# Replacements in a nanobody against a GntR family regulator

The target was a GntR family transcriptional regulator from Actinomycetes, a repressor for the pyruvate dehydrogenase complex.

Target sequence: MGELAPLPDRPLRRREPATVELTRELLTYLASGDVTPGQRLPGERALSEALGVGRAALREAIKSLILLGVLEQRQGDGTYLAKEPSSLLPKVIEWGVLLGNNQLTDLIEARQLLEVTLAPQAARNRSAAAAARLTQLVEEMRAASHDYDRYIEADVEFHLELAAASGNEVLTGVLSNIRSLIEAWAHRVIESAQETESSLAMHVPVLEAVVEQDEERARAAMQALMDRATRRLRLSLPAAEQRAVEG

Starting nanobody: QVQLQESGGGLVQAGSSLRLACAATGSISIINEMGWYRQAPGKQRGMVAIILRNGEEIYADSVKGRFTISRDNAKNTVYLQMNSLKPEDTATYYCHARRRGDPGDPLDEDHYWGQGTQVTVSS

Folding the sequences together gives this model.
């Protein structure tokens, strides 16, 4: 039985955060390097006190991360940072896509939180080889501006390689497990937009920040990229639902 | 405004060496990275080597160990020493410089390119 993970730092806030914000804070703590894969988390009470949040809000954030396969709950034992990617996440995503429900929206937001959390870690931890591969992937995206399938393939590889550059194998595995969903989402966004130039322009600041090892810029650039991608994806979903109702 | 002028290309035999030079003029204080890209006919432009403001060198796998990028800050010139040249290194080589992008304008073009210099490696 290993030692418990250290408690997270106390956030500088006066109000209880929204569930999404709390989930991001928890993910940042889990990705901090202070928690190792397979390590047991402090109990809900200790975490609730450390984060300055109610236990119900914390429980909801933990459930979201268990759904993603980031956390693993062991019956009668406790909650652990996953050692390896979960095989359940692709099936949950498939079910959410088939049902066309609020769980799909939650998964889109969860992917966004994961990538925004990993970007500063990629900037901190990337090797020169990873920087070279990321740079080449952006050049492949640029070259594929008129070939959407090729563009999307390079786009998805960029996100996966960036996650790998973070050095967090568990969280990278989570993204790898939903690769085909990320591809499907990218297809919807690019086909709706009928151009790749805007998408490419949003990737360049992320690449630059990671290459320069600027953690704050990497986080902000990934946030902007994900905000745009998520917004455009959500707009495409209501259009698809409207067509289905009419049919 | 940054201008880039390449020199040093040519026709050489496989196994030979060449040294490319790229002189930068204009607003060079804003440049965060300089480097070399290449494009062979029918292929996409690919990164060869870049050097960051802090001096870190980054190489494509295909040239690692054979090519060396270096910078002379006094002359604002970046060099690419190409050793053990192979026919597959045949391409137009472009000098590239990049300034820090404007986060508020994601379509801002922060890249500067030279006109290119031809390197041809015969077997």

Numbering is sequential along each chain, not an antibody scheme. Residues numbered up to 123 below are the binder's, and all higher numbers are the target's. Every structure and binding effect here was computed, not measured.

The site was mostly helical. On one stretch, binder I58 and M47 lay against small target residues from A131 to T135, framework Y37 and Q44 met E139 to A143, and E56 formed a salt bridge with target R126. On another, binder R98 paired with the acidic E208 and E212, while N32 hydrogen-bonded to E212. Each candidate was built from the parent, the best design so far, and compared with it.

## R100Y

For the R100Y variant, predicted binding was far worse. In CDR3, R100 had formed a salt bridge with target D214 and lain against R217 despite their like charges. Tyrosine cannot make that salt bridge, which may have mattered, but the candidate had no reliable pose to inspect. The starting design remained the parent.

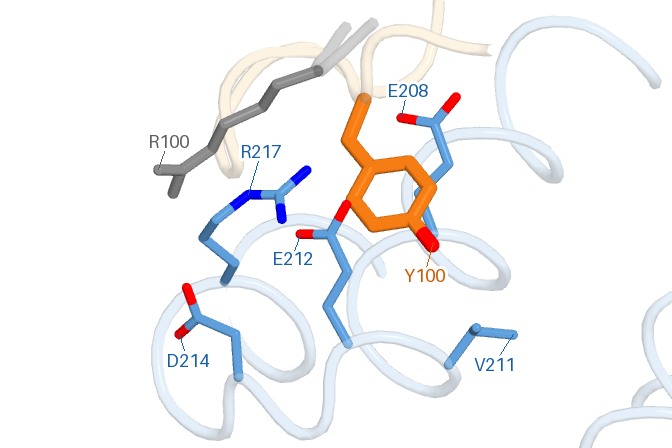
R100Y laid onto the earlier pose near target D214 and R217, with the old side chain gray, the new one orange and target residues blue. The close-ups each come from a single predicted structure, whose polar contacts are dashed; the text follows the consensus of the predictions, so the two can differ.

## E33L+R53S+R100Y

Following E33L+R53S+R100Y, the binder was predicted to bind more tightly. In CDR1, L33 only grazed target V211 and E212, and neither S53 nor Y100 held a steady contact. I58 gained packing on A128, while L52 left V211. Since R100Y alone had failed, the other replacements made the difference, plausibly by removing a negative charge near E212. This candidate became the parent.

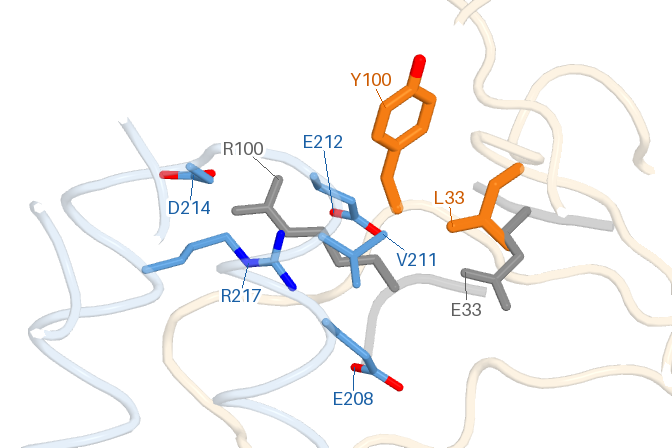
R100Y and E33L beside target E208, V211, E212, D214 and R217.

## I58L+Y59F+D110F

The I58L+Y59F+D110F variant was predicted to fall far short of the parent and was dropped. In CDR2, I58 had packed on target A128, A131 and A132, with Y59 just brushing A132. D110 had sat near the like-charged E208. Leucine branches differently and may have fitted the alanines poorly, but with no dependable pose, blame could not be assigned.

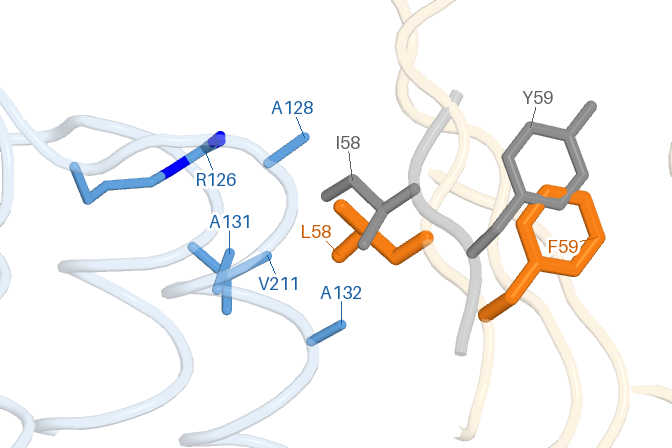
I58L and Y59F near target A128, A131 and A132.

## N32T+I58D+P103I

With N32T+I58D+P103I, predicted affinity decreased sharply, and the parent was kept. N32 had hydrogen-bonded to target E212, and P103 had hardly reached R217. No convincing pose emerged. Aspartate at 58 was a reasonable suspect, since methyl groups offer a charge no partner, though the shorter threonine might also have lost the bond to E212.

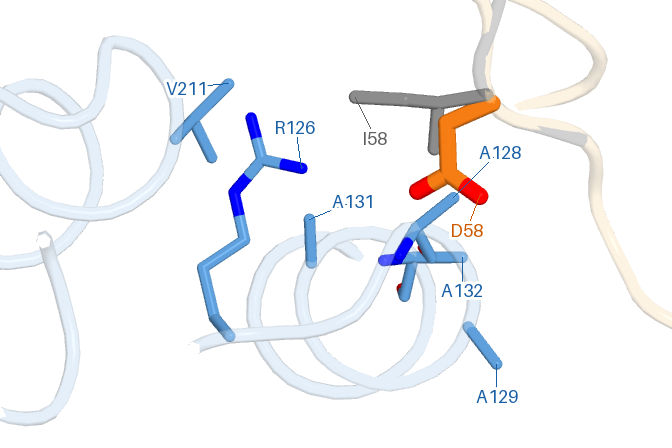
I58D laid onto the earlier pose by target A128, A131 and A132.

## L33R+S53R+H111E

For the L33R+S53R+H111E variant, the interface was predicted to bind better. R33 only skimmed target V211 and E212, and R53 had no steady partner. H111's hydrogen bond to E208 gave way to a faint contact between E111 and R142. Y100 now packed on R217, but N32 and R98 lost their bonds to E212.

These contacts did not explain the gain, although added positive charge near an acidic helix may have helped. All three replacements were carried forward.

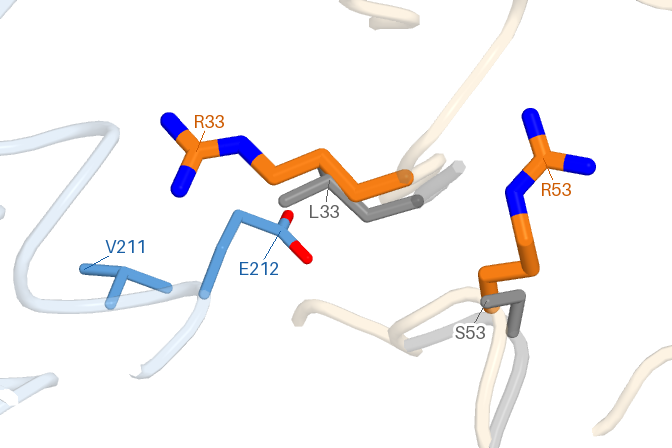
L33R and S53R with target V211 and E212.

## D102E

Following D102E, the binder was expected to bind about as tightly as the parent, which was retained. D102 in CDR3 had no steady contact, whereas E102 made a backbone hydrogen bond with target R217. The replacement kept the charge and added only a methylene, and the new bond brought no evident benefit.

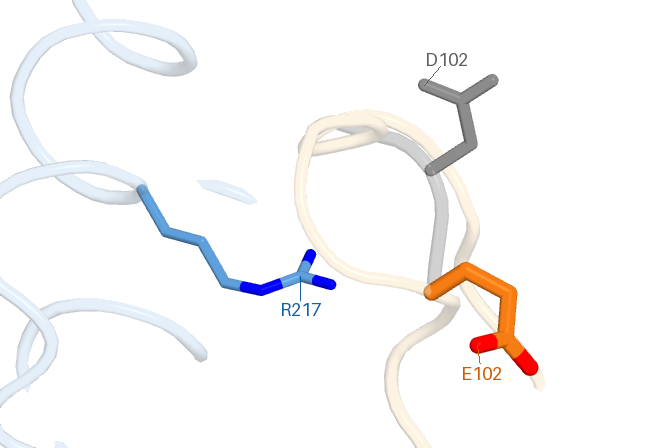
D102E near target R217, with the old binder laid onto the new pose.

## N32Y+I58F+P106M

The N32Y+I58F+P106M variant greatly underperformed the parent in predicted binding and was discarded without a credible pose. N32 had lightly touched target E212, I58 had covered the alanine patch, and P106 had packed on M202. The aromatic rings may have been too bulky, or losing proline may have loosened CDR3. Like the earlier candidates that replaced I58, this one did not isolate it.

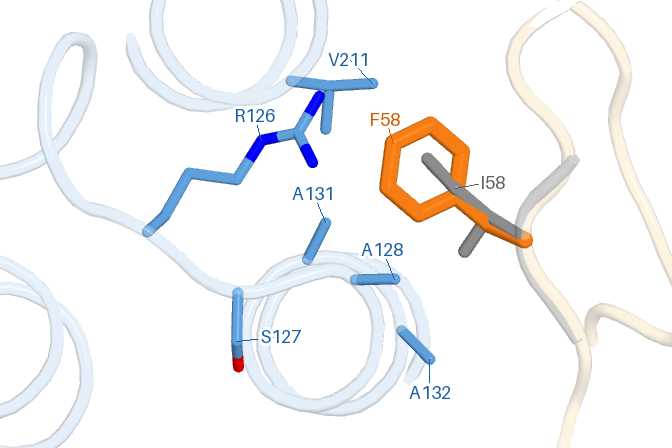
I58F laid onto the earlier pose against target A128, A131 and A132.

## R33L+R98Y+E111H

With R33L+R98Y+E111H, computed affinity fell far below the parent's, and nothing was kept. R33 and E111 had made only marginal contacts, but R98 had both packed on target E208 and formed a salt bridge with it. Because L33 and H111 had coexisted in an earlier parent, losing R98's charge was the likeliest cause, though no trustworthy pose confirmed this.

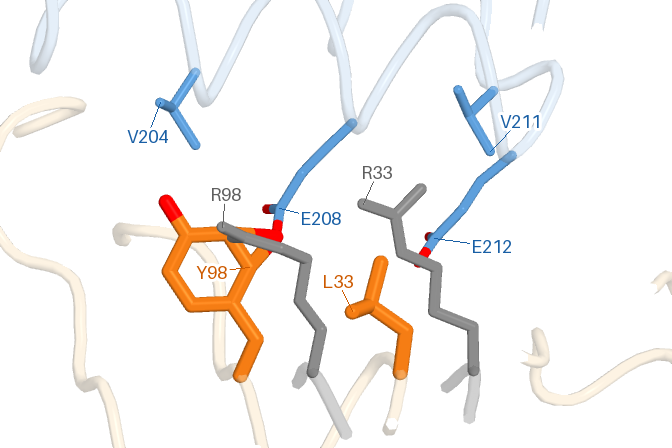
R98Y and R33L near target E208, V211 and E212.

## E111H

For the E111H variant, predicted binding improved. Where E111 had barely reached target R142, the restored histidine packed on E208. R33 gained a salt bridge to E212 and D102 a backbone hydrogen bond with R217, while Y100 lost its packing on those target residues. Removing a carboxylate near E208 probably eased repulsion, which also suggested that H111E had been a burden on the earlier winning combination. This candidate became the parent.

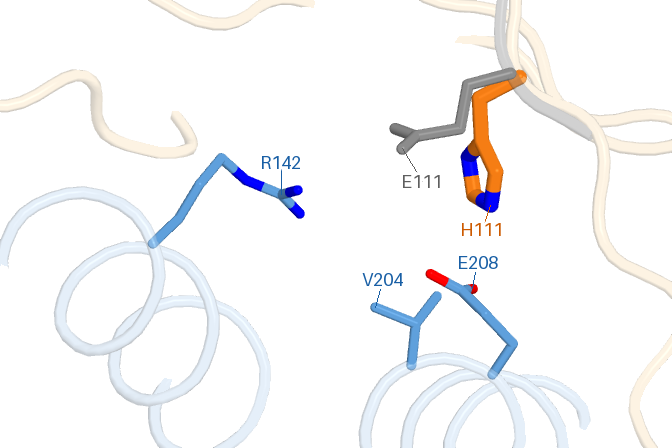
E111H among target R142, V204 and E208.

## G101H

Following G101H, the binder was predicted to bind far less tightly, so glycine stayed. Either residue merely brushed target R217. However, R33 lost its salt bridge to E212, and D102 and D105 lost their backbone hydrogen bonds with R217. Glycine permits backbone angles that other residues resist, so histidine may have reshaped CDR3.

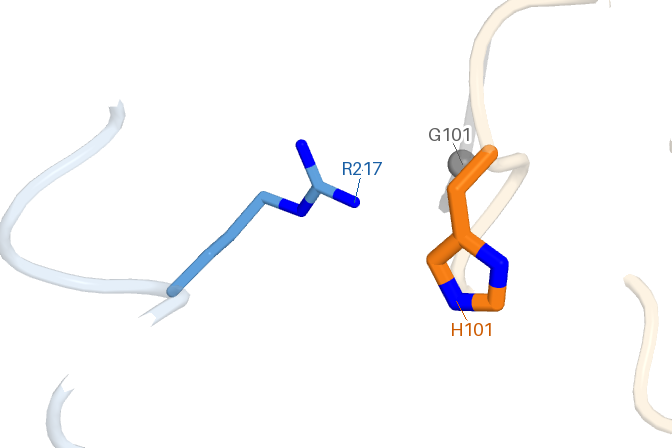
G101H beside target R217.

## Y59M+D108Y+E109Y

The Y59M+D108Y+E109Y variant underperformed the parent in predicted binding and was set aside. M59, like Y59, just grazed target A132. Y108 lost D108's backbone hydrogen bond with R217, and Y109 kept E109's packing on P205 but not on E208. L107 gained A221, while R33 lost its bridge to E212 and I58 left A128. These losses apparently outweighed any relief from removing E109's charge beside E208.

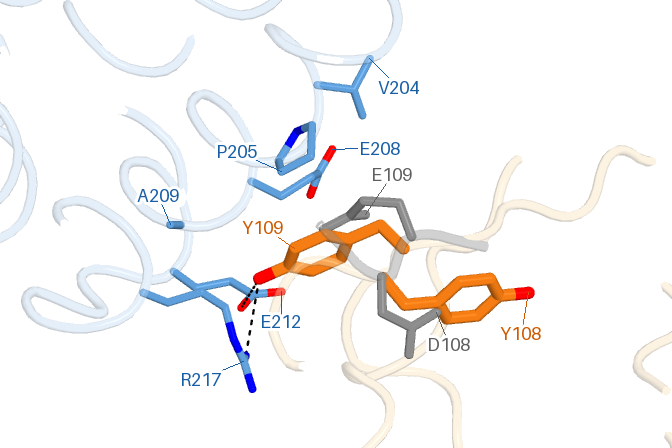
E109Y and D108Y near target P205, E208 and R217.

## E56F+G101E+E109L

With E56F+G101E+E109L, predicted affinity dropped steeply, and the parent stood. No reliable pose was found. Phenylalanine could not reproduce E56's salt bridge with target R126, and leucine replaced a residue that had packed on P205 and E208. Losing G101 might have sufficed, given the histidine result, but the effects were not separable.

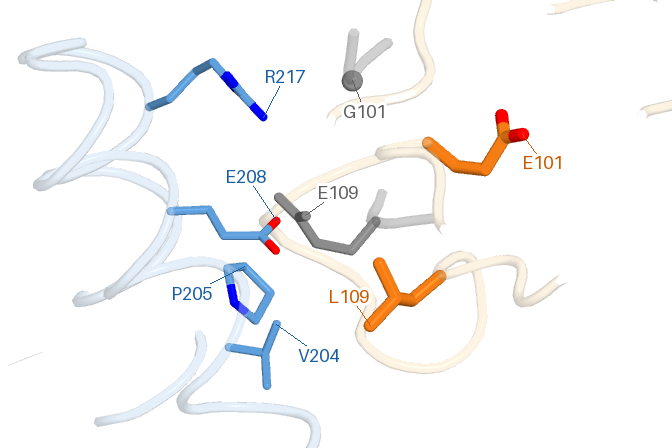
E109L and G101E near target P205, E208 and R217.

## R33H+Y59L+P103M

For the R33H+Y59L+P103M variant, modelled binding was far worse, and it was not adopted. In the parent, R33 formed salt bridges with target E208 and E212, while Y59 and P103 were peripheral. Histidine is shorter and mostly neutral, so it probably could not stand in for arginine. Without a dependable pose, the other replacements remained suspects too.

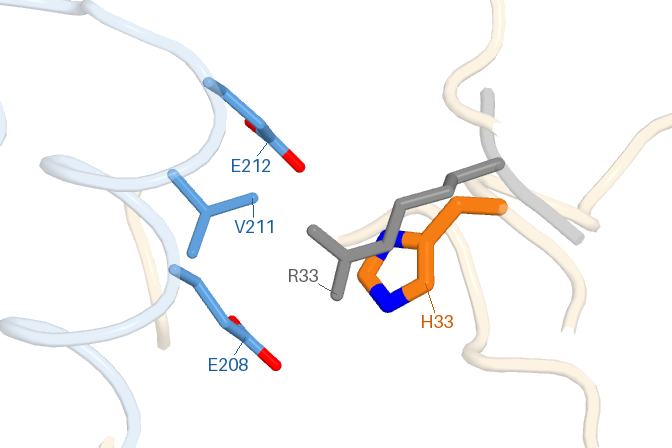
R33H facing target E208, V211 and E212.

## N32D

Following N32D, the binder was expected to bind much less tightly, and asparagine was kept. N32 had only grazed target E212, yet the variant had no convincing pose. Aspartate has nearly the same shape but puts a negative charge near that glutamate. Together with the threonine and tyrosine candidates, this suggested that the position suited a small, neutral amide.

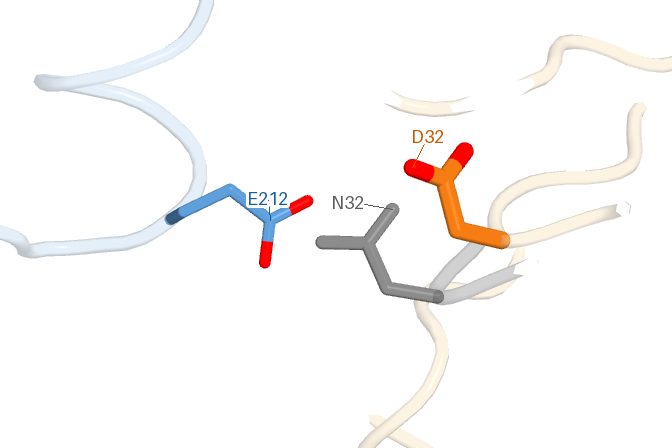
N32D next to target E212.

## G101R

The G101R variant's predicted binding trailed the parent's by a wide margin, and it was rejected. R101 gained a backbone hydrogen bond with target R217, but D102 and D105 lost theirs, and R33 lost its bridge to E212. Histidine had caused the same losses, which pointed to a need for glycine's small size or flexibility.

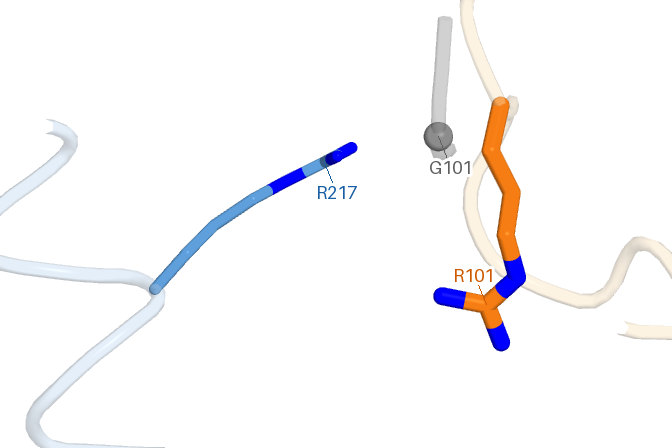
G101R beside target R217.

## R33K+Y59G+D105T

With R33K+Y59G+D105T, predicted affinity decreased, leaving the parent in place. K33 kept the salt bridge to target E208 but not to E212, perhaps because lysine's compact amine spans less than arginine's guanidinium. G59 still skimmed A132. T105 lost D105's backbone hydrogen bond with R217, and P106 and L107 lost packing on A220, M202 and A224. Either CDR1 or CDR3 could have accounted for the decline.

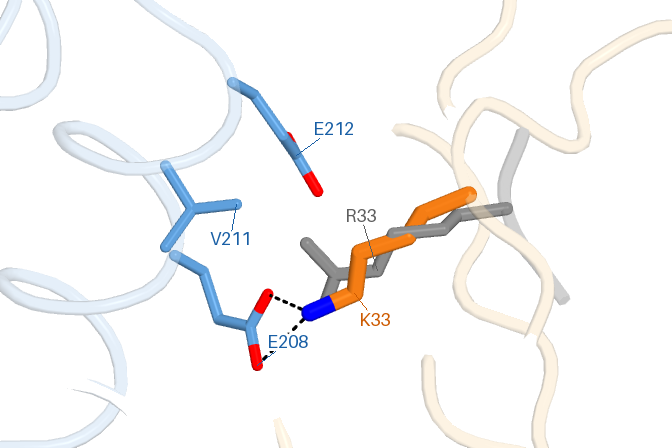
R33K near target E208, V211 and E212.

## The final design

The best design was the E111H candidate, predicted to bind far better than the start and with a confidently modelled interface.

Final sequence: QVQLQESGGGLVQAGSSLRLACAATGSISIINRMGWYRQAPGKQRGMVAIILRNGEEIYADSVKGRFTISRDNAKNTVYLQMNSLKPEDTATYYCHARRYGDPGDPLDEDHYWGQGTQVTVSS

Because R53 and H111 had been restored, the net change was only E33R+R100Y. R100Y alone had fared far worse than the start, so E33R accounted for the recovery in that background. Whether Y100 itself helped was never isolated.

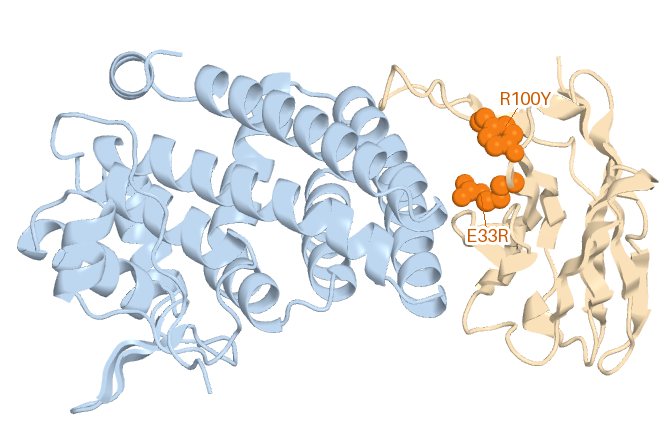
The final complex, with the target pale blue, the binder pale orange and side chains that differ from the start as orange spheres.

## What this target wants from a binder

The predictions favored positive charge facing target E208 and E212, supplied by binder R33 and R98, with N32 and H111 nearby. They disfavored acidic residues at 32, 33 and 111.

They also favored glycine at 101, in a CDR3 where D102, D105 and D108 made backbone hydrogen bonds with target R217, and where P106 and L107 packed on A220, M202, P205 and A224. Larger residues at 101 were the clearest thing to avoid in this loop.

Elsewhere, the favored designs kept hydrophobic I58 on target A128, A131 and A132, and acidic E56 opposite R126, although neither was tested alone. The framework contacts, with M47 on A132 and T135, Y37 and R45 at E139, and Q44 bonded to R150, were never varied, so the predictions offered no reason to disturb them.